Reshaping a minibinder against ribosomal protein uL29

The surface this binder covers is made of two helical stretches, rich in arginine, and the loop that joins them. It belongs to large ribosomal subunit protein uL29 from an Armatimonadota bacterium.

Target sequence: MKRSEFKRQIQNSSTKEIEAALAEERKNLFGFRQQISMKQLDNLRAVRESRRRIAIMLTVLRQRKAEESKEQGKK

Starting binder, 78 residues long: SEREAEELFNLFKDLRPVLEERYEELKAELARMERSGESSPEEVAETRSKVENSRDNLKEAPLLLAELEREIAAARAQ

Predicted complex (target, then binder):
């Protein structure tokens, strides 16, 4: 899936769905780190792609939290 | 985060000599298979694919390192 398509999908997902996807991608990245330390990893493009997906999800989550704070403009 | 990027950078930089050695080993294996003529076309094609994948990993390595360095520098600028 292209990065632009992934970003659009995440922007259209609920916050809970994004958090679940983020947790899953962090598990994937942890697995890659273990494969690297055992010198068994054969797909560095997958590592780069995983890091990009995490960055996209974190950016969207941060933006939503900032928007919620403005709208709740307390109190 | 900066810590996670630094850990991955350190792990990955040690992997580069291993990736280079694997690439040379696969090229040598392919050359032996082609000289002997004892391997099936399917076996030769599979080994050639492994050579190409190994070469692609060597090309990806400096790109990943550059991305990690930029992330570390950005985090330290905060």
């Amino acid at each position: 899936m292209k990065r632009s398509e992934f970003k659009r999908q995440i922007q259209n997902s609920s916050t809970k769905e994004i958090e679940a996807a983020l947790a899953e991608e962090r598990k994937n990245l942890f697995g890659f780190r273990q494969q690297i330390s055992m010198k068994q990893l054969d797909n560095l493009r997958a590592v780069r792609e995983s890091r990009r997906r995490i960055a996209i999800m974190l950016t969207v989550l941060r933006q939503r939290k900032a928007e919620e704070s403005k709208e709740q403009g307390k109190k | 985060s900066e810590r996670e990027a630094e850990e991955l950078f350190n792990l990955f930089k040690d992997l580069r000599p291993v990736l280079e050695e694997r690439y040379e080993e696969l090229k040598a294996e392919l050359a032996r298979m082609e000289r002997s003529g004892e391997s099936s076309p399917e076996e030769v094609a599979e080994t050639r694919s492994k050579v190409e994948n190994s070469r692609d990993n060597l090309k990806e390595a400096p790109l990943l390192l550059a991305e990690l360095e930029r992330e570390i520098a950005a985090a330290r600028a905060q």

At the outset, binder helices 1 and 2 mainly face target R33 through K39, while helix 3 runs from target D42 to R52. All structures and binding effects here are computed predictions, and experiments might show something different. Each step makes several swaps in the working design, the best binder so far, and is judged against it.

Step 1. Problem: How would you describe the impact of E7->Q/L15->E/A61->V on binding? Solution: Negative, by prediction, so the starting design stays. Binder L15 in helix 2 rests against target I36 and K39, whereas glutamate only grazes I36. Binder Q7 trades a salt bridge with target R33 for a hydrogen bond, and V61, like alanine, hardly reaches target L44. Lost nonpolar contact at position 15 is a plausible cost.

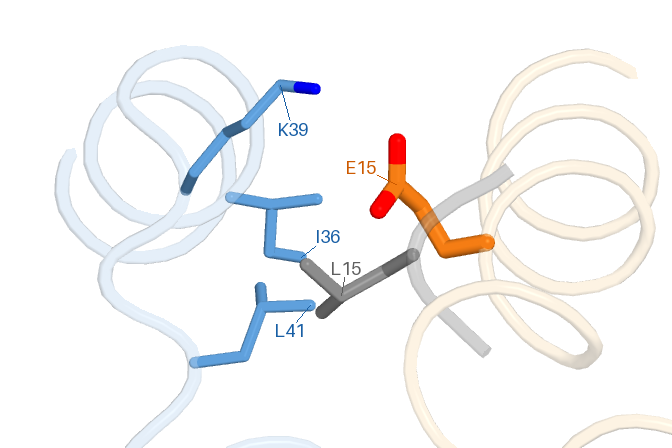
Binder L15->E, with the old side chain in gray, the new one in orange, and target I36, K39 and L41 in blue. These views use one predicted model apiece and draw its polar contacts as dashes; the discussion ignores those that don't recur across predictions.

Step 2. Problem: Suppose we introduce E7->W/F12->L/N57->K. What happens to binding? Solution: Predicted binding decreases sharply, and the swaps are dropped. No reliable placement emerges, so only the old contacts offer clues. Binder E7 pairs with target R33, binder F12 touches target L44, and binder N57 in helix 3 hydrogen-bonds to the backbone of target D42 and L44. Lysine probably cannot stand in for that short amide, which can both donate and accept hydrogen bonds.

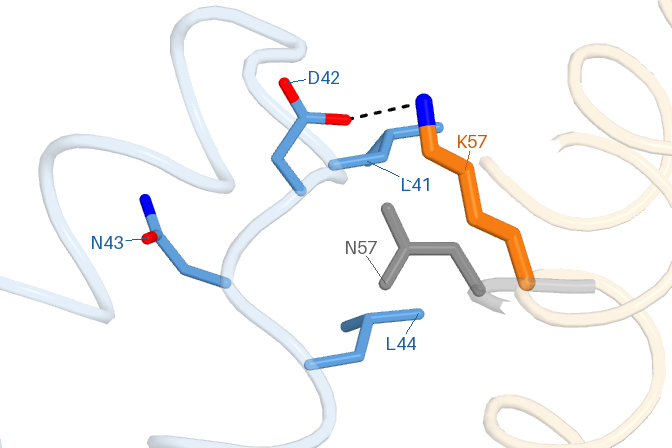
Binder N57->K beside target L41, D42, N43 and L44.

Step 3. Problem: If we make L19->Y/E60->Q, do we lose affinity? Solution: No, we are predicted to gain it, and this becomes the working design. Binder L19 in helix 2 only brushes the target, but tyrosine hydrogen-bonds to the backbone of target L41 and lies against L44. Binder Q60 gives up salt bridges to target R45 and R48, yet contacts both, along with L44, and hydrogen-bonds to R48. Binder D56 now pairs with target R45. Either swap could account for the gain.

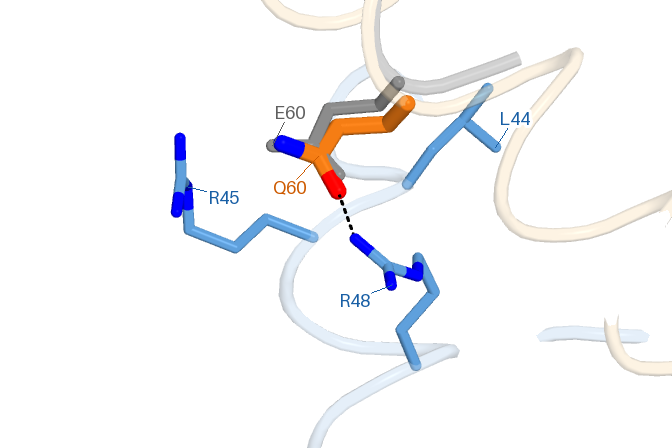
Binder E60->Q beside target L44, R45 and R48.

Step 4. Problem: Does Y19->L/L64->Y/L68->W reduce the binder's affinity for the target? Solution: Yes, it reduces the computed affinity, and the variant is set aside. Leucine at binder position 19 forfeits the hydrogen bond to target L41. In helix 3, Y64 meets target L44 instead of V47, while W68 stays on target R51. The binder shifts on the target, perhaps to accommodate the larger rings.

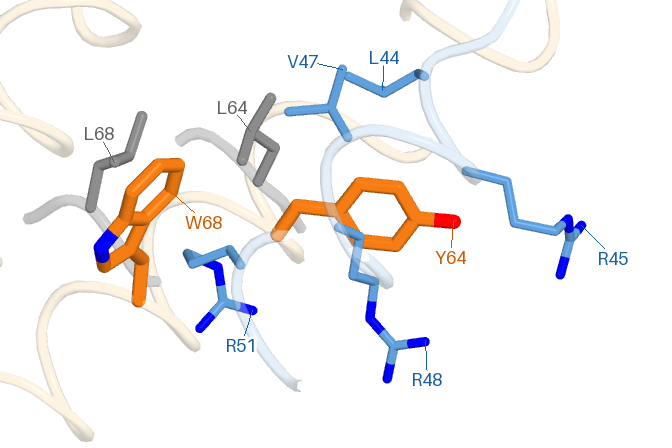
Binder L64->Y/L68->W beside target L44, V47, R48 and R51.

Step 5. Problem: What is the impact of L8->F/L11->F/F12->P on binding? Solution: Strongly negative, the prediction says, with no dependable bound arrangement, so nothing is kept. In the working design, these helix 1 residues cover target R33, I36, S37 and L44. Proline lacks a backbone hydrogen-bond donor and may distort the helix, though the two new rings could also crowd the interface.

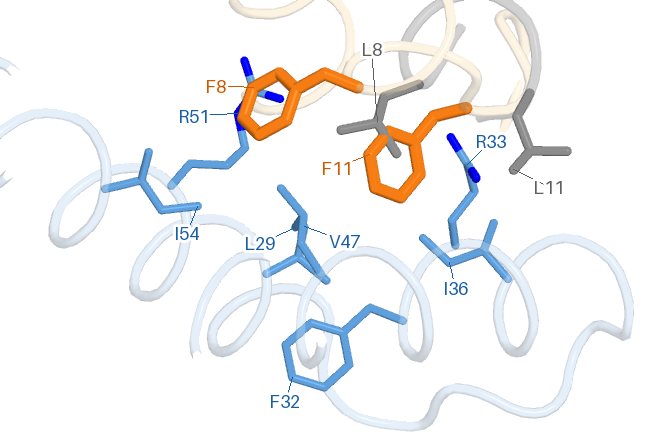
Binder L8->F/L11->F near target L29, F32, R33 and I36.

Step 6. Problem: Say we introduce L8->Y/L15->G/Y19->F. What happens to binding? Solution: Modelled binding decreases, and the working design stands. Binder Y8 adds a hydrogen bond to the backbone of target L29, but G15 has no side chain to cover target I36 and K39. Binder F19 touches target L41 and L44 but lacks the hydroxyl for tyrosine's hydrogen bond. The losses apparently outweigh the additions.

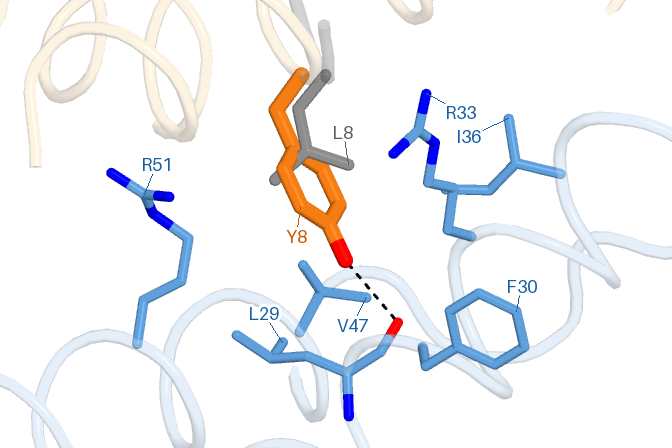
Binder L8->Y near target L29, F30, R33 and I36.

Step 7. Problem: If we make N53->D/Q60->H/L63->D, do we lose affinity? Solution: Yes, predicted affinity falls steeply, and the variant, which cannot be placed with confidence, is discarded. Binder N53 hydrogen-bonds to the backbone of target D42, while binder Q60 and L63 lie against target R48. Aspartate at 53 may be repelled by that acidic loop residue, and at 63 it probably covers the arginine's carbon chain poorly.

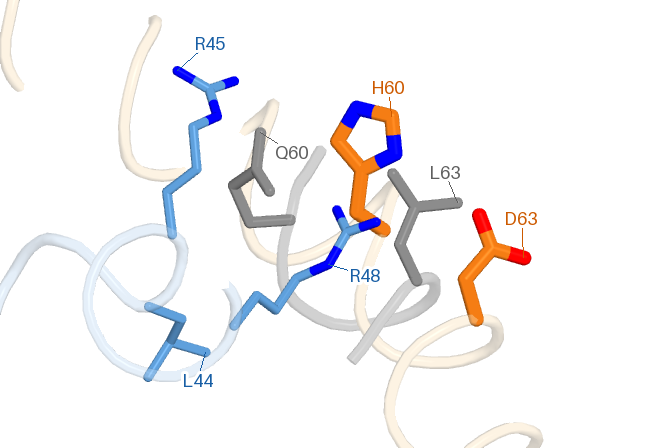
Binder Q60->H/L63->D beside target L44, R45 and R48.

Step 8. Problem: Does N53->K/D56->Q/L64->D reduce the binder's affinity? Solution: Yes, it greatly reduces the expected affinity and leaves the bound position uncertain, so the swaps go. They replace three helix 3 residues that supply, in order, a hydrogen bond to target D42, a salt bridge to target R45, and nonpolar cover for target V47 and R48. Burying aspartate against a valine is likely to be costly, even with arginines nearby.

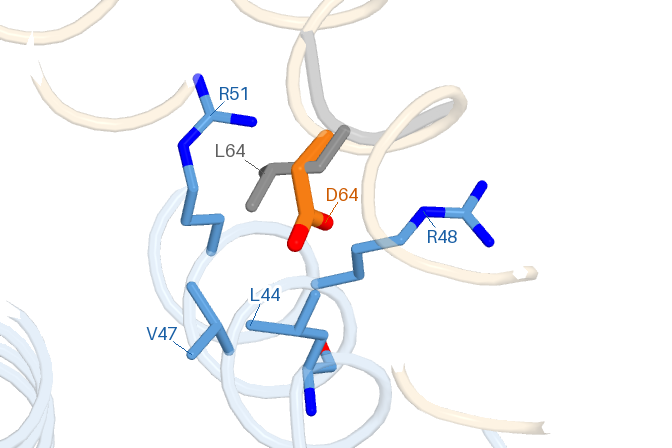
Binder L64->D, overlaid on the earlier design's pose, with target L44, V47, R48 and R51.

Step 9. Problem: How would you describe the effect of N57->V/L68->F/E71->Q on binding? Solution: Very negative, as computed, and nothing carries forward. No trustworthy complex appears. Valine has no polar side-chain group to reproduce binder N57's bonds to the backbone of target D42 and L44. Binder L68 and E71 both meet target R51, and neutral glutamine cannot keep the salt bridge there. Any of these changes may contribute.

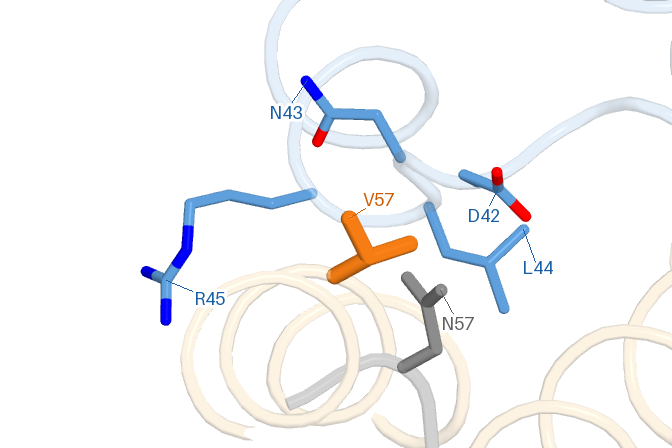
Binder N57->V, overlaid on the earlier design's pose, with target D42, N43, L44 and R45.

Step 10. Problem: What happens to binding when we introduce Y19->Q/E67->N? Solution: It is predicted to decrease greatly, so the working design is unchanged. Binder Q19 loses the bond to target L41 and only skims L44. Binder E67 in helix 3 bridges to target R48 and R52, whereas asparagine offers a hydrogen bond to target R51. Both the ring and the negative charge may matter, but this step cannot separate them.

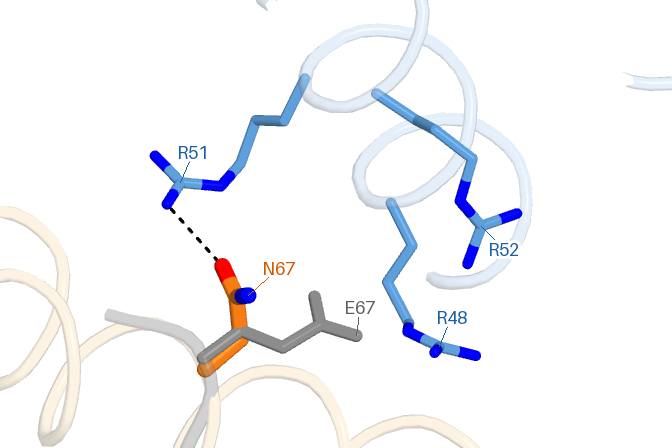
Binder E67->N beside target R48, R51 and R52.

Step 11. Problem: If we make A5->M/L11->Y/L63->I, do we lose affinity? Solution: Yes, modelled affinity falls a long way, and the swaps are dropped. Binder L11 sits against target I36 and S37, which the larger tyrosine scarcely meets. Binder I63 keeps contact with target R48, although binder Q60 stops resting on it, and position 5 has no stable contact before or after. A poorer fit at 11 is a reasonable guess.

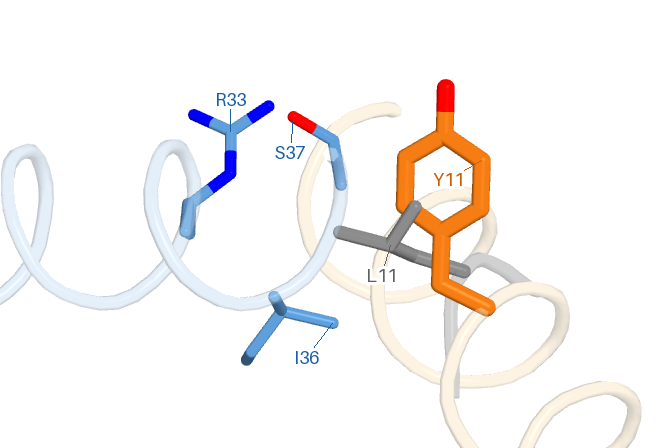
Binder L11->Y beside target R33, I36 and S37.

Step 12. Problem: Does L8->K/L15->A/A61->R lower affinity for the target? Solution: Yes, it lowers predicted affinity, and the variant is not kept. Binder K8 lets go of target R33, and A15 holds target I36 but not K39. Binder R61 reaches target L44, yet binder Y19 and N53 lose their hydrogen bonds to the target loop. New contacts around target L41 seem insufficient to compensate.

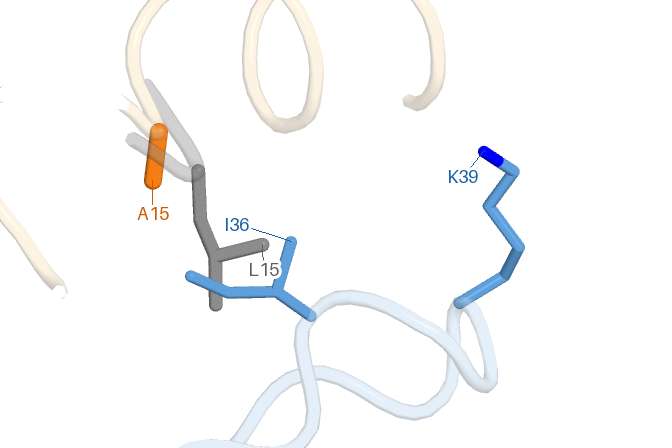
Binder L15->A beside target I36 and K39.

Step 13. Problem: How would you describe the impact of L15->F/Q60->N/L64->F on binding? Solution: Negative, according to the prediction, so the working design stays. Binder F15 adds contact with target L41, and F64 with target L44 and R51. However, the shorter N60 no longer reaches target R45, and binder N53 loses its bond to target D42. The extra bulk may disturb the fit along the loop.

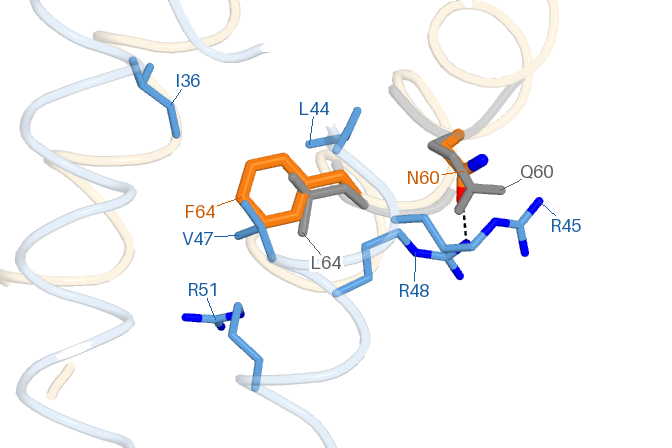
Binder Q60->N/L64->F beside target L44, R45, V47, R48 and R51.

Step 14. Problem: Suppose we introduce L11->F/E71->H. What happens to binding? Solution: Computed binding decreases, and neither swap is retained. Binder F11 touches target I36 but leaves S37, and H71 replaces a salt bridge to target R51 with a hydrogen bond. Binder Y19 and N53 also lose their bonds to the target backbone, suggesting that the effects spread beyond the swapped positions.

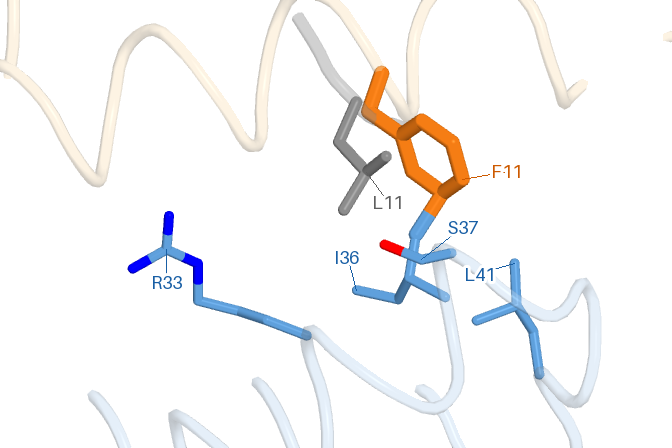
Binder L11->F beside target R33, I36, S37 and L41.

Step 15. Problem: If we make N57->Y/A61->M/L68->Y, do we lose affinity? Solution: Yes, expected affinity drops heavily, with no convincing placement, and the variant is discarded. All three swaps enlarge helix 3 residues, which face target D42, L44 and R51. Tyrosine is probably too large to bond to the loop backbone as binder N57 does. This echoes steps 2 and 9, although N57 is never changed alone.

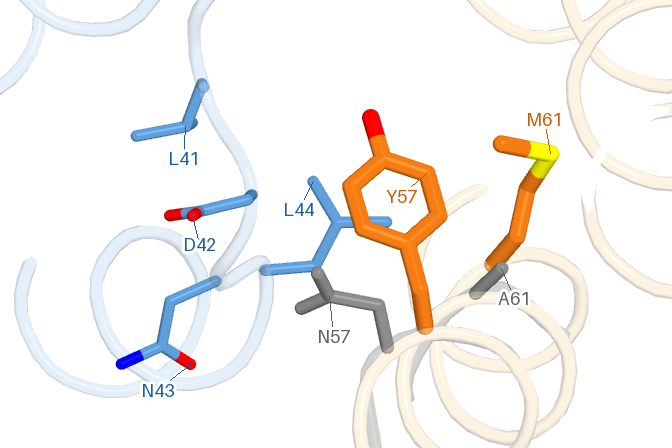
Binder N57->Y/A61->M beside target L41, D42, N43 and L44.

Step 16. Problem: Does F12->M/L15->R/R22->W reduce the binder's affinity for the target? Solution: No, it raises predicted affinity, and all three swaps enter the working design. Flexible binder M12 keeps target L44 and adds I36. Binder R15 preserves leucine's contacts with target I36 and K39, presumably through its long carbon chain. In helix 2, W22 lightly touches target K39, where arginine has no lasting contact. No single swap can be credited.

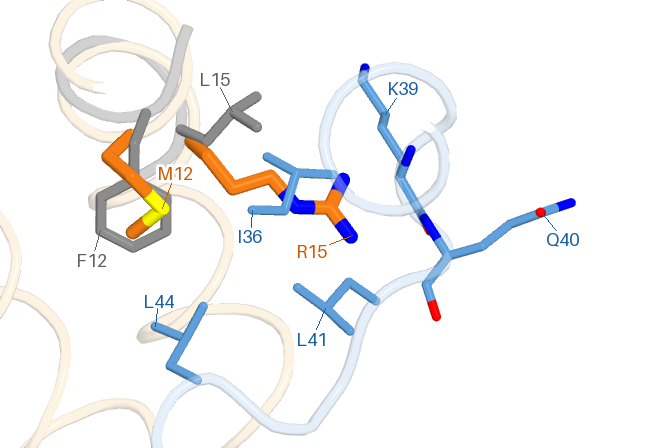
Binder F12->M/L15->R beside target I36, K39, Q40, L41 and L44.

Step 17. Problem: What is the impact of L8->P/Y19->T on binding? Solution: Strongly negative, as modelled, so both swaps are dropped. Binder P8 loses target R33 and may bend helix 1. The small T19 leaves target L44 and only grazes K39. The binder shifts, its R15 coming off target I36 and its N53 losing the bond to target D42.

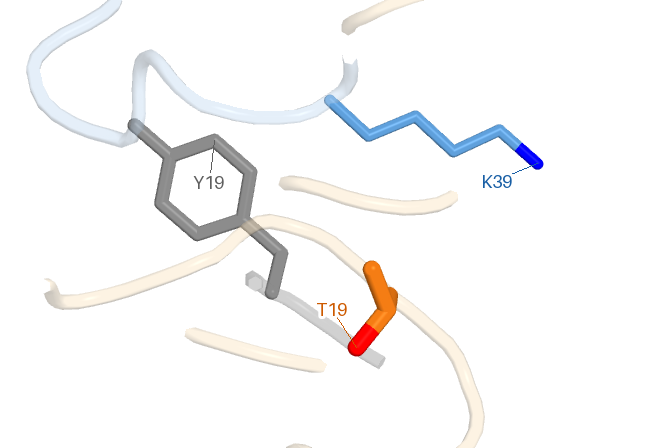
Binder Y19->T near target K39, with the old binder overlaid on the new pose.

Step 18. Problem: Say we introduce N53->D/A61->M. What happens to binding? Solution: Predicted binding decreases sharply, and the working design stands. Binder M61 settles against target L44, which alanine hardly reaches, but D53 loses the backbone bond to target D42, and binder L11 slips off target S37. Aspartate lacks asparagine's side-chain donor and brings negative charge toward an acidic residue, making it the likelier cause.

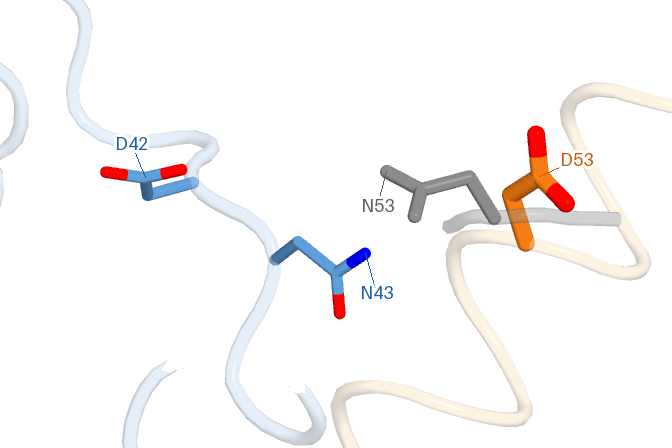
Binder N53->D beside target D42 and N43.

Step 19. Problem: If we make E7->Q/M12->L/A61->L, do we lose affinity? Solution: No, computed affinity rises, and the swaps are kept. Binder L61 rests on target L44, L12 preserves contact with target I36 and L44, and position 7 still only brushes target R33. Binder R15 gains a salt bridge and Y19 a hydrogen bond, both with target D42. Closer contact with the loop and L44 may explain the gain. Binder Q7 and L12 also appear in steps 1 and 2, so a setback need not implicate every swap in it.

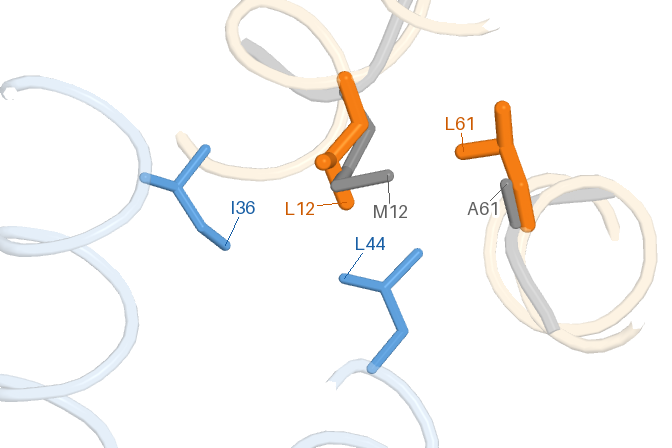
Binder M12->L/A61->L beside target I36 and L44.

The best design overall comes from step 19. It carries E7->Q/F12->L/L15->R/L19->Y/R22->W/E60->Q/A61->L and is predicted to bind far better than the start, with a confidently modelled interface.

Final binder: SEREAEQLFNLLKDRRPVYEEWYEELKAELARMERSGESSPEEVAETRSKVENSRDNLKQLPLLLAELEREIAAARAQ

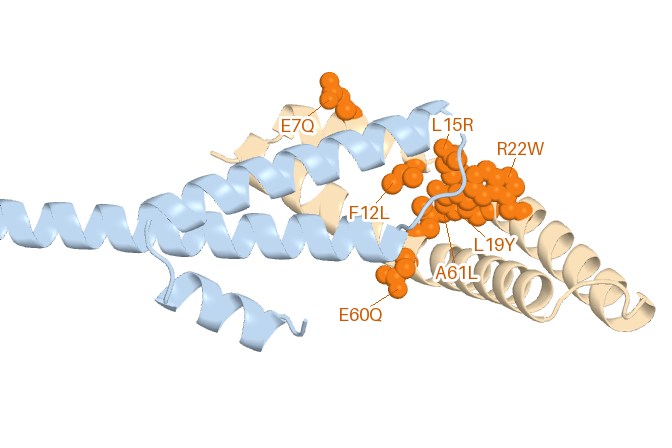
The whole final complex, with the target in pale blue, the binder in pale orange, and side chains that differ from the start as orange spheres.

Because swaps always come in groups, preferences at single positions are inferences. At the target loop, the predictions favor asparagines at binder positions 53 and 57, bonding to the backbone around target D42 and L44. They also favor binder Y19 and R15, which both engage target D42 in the final design, while binder W22 lies along target K39 through D42.

Along the target helices, they favor leucines at binder positions 8, 11, 12, 61, 63, 64 and 68, covering target I36, L44, V47 and the neighbouring arginines. Acidic binder D56, E67 and E71 pair with target R45, R48, R51 and R52, while neutral glutamine suits position 60.

In the binder, the predictions argue against replacing N53, N57 or Y19, putting proline in helix 1, or removing those paired acids. Small or acidic residues at 15, aspartate at 63 or 64, and aromatic rings at 8, 11, 15, 64 or 68 appear only in designs predicted to bind less well.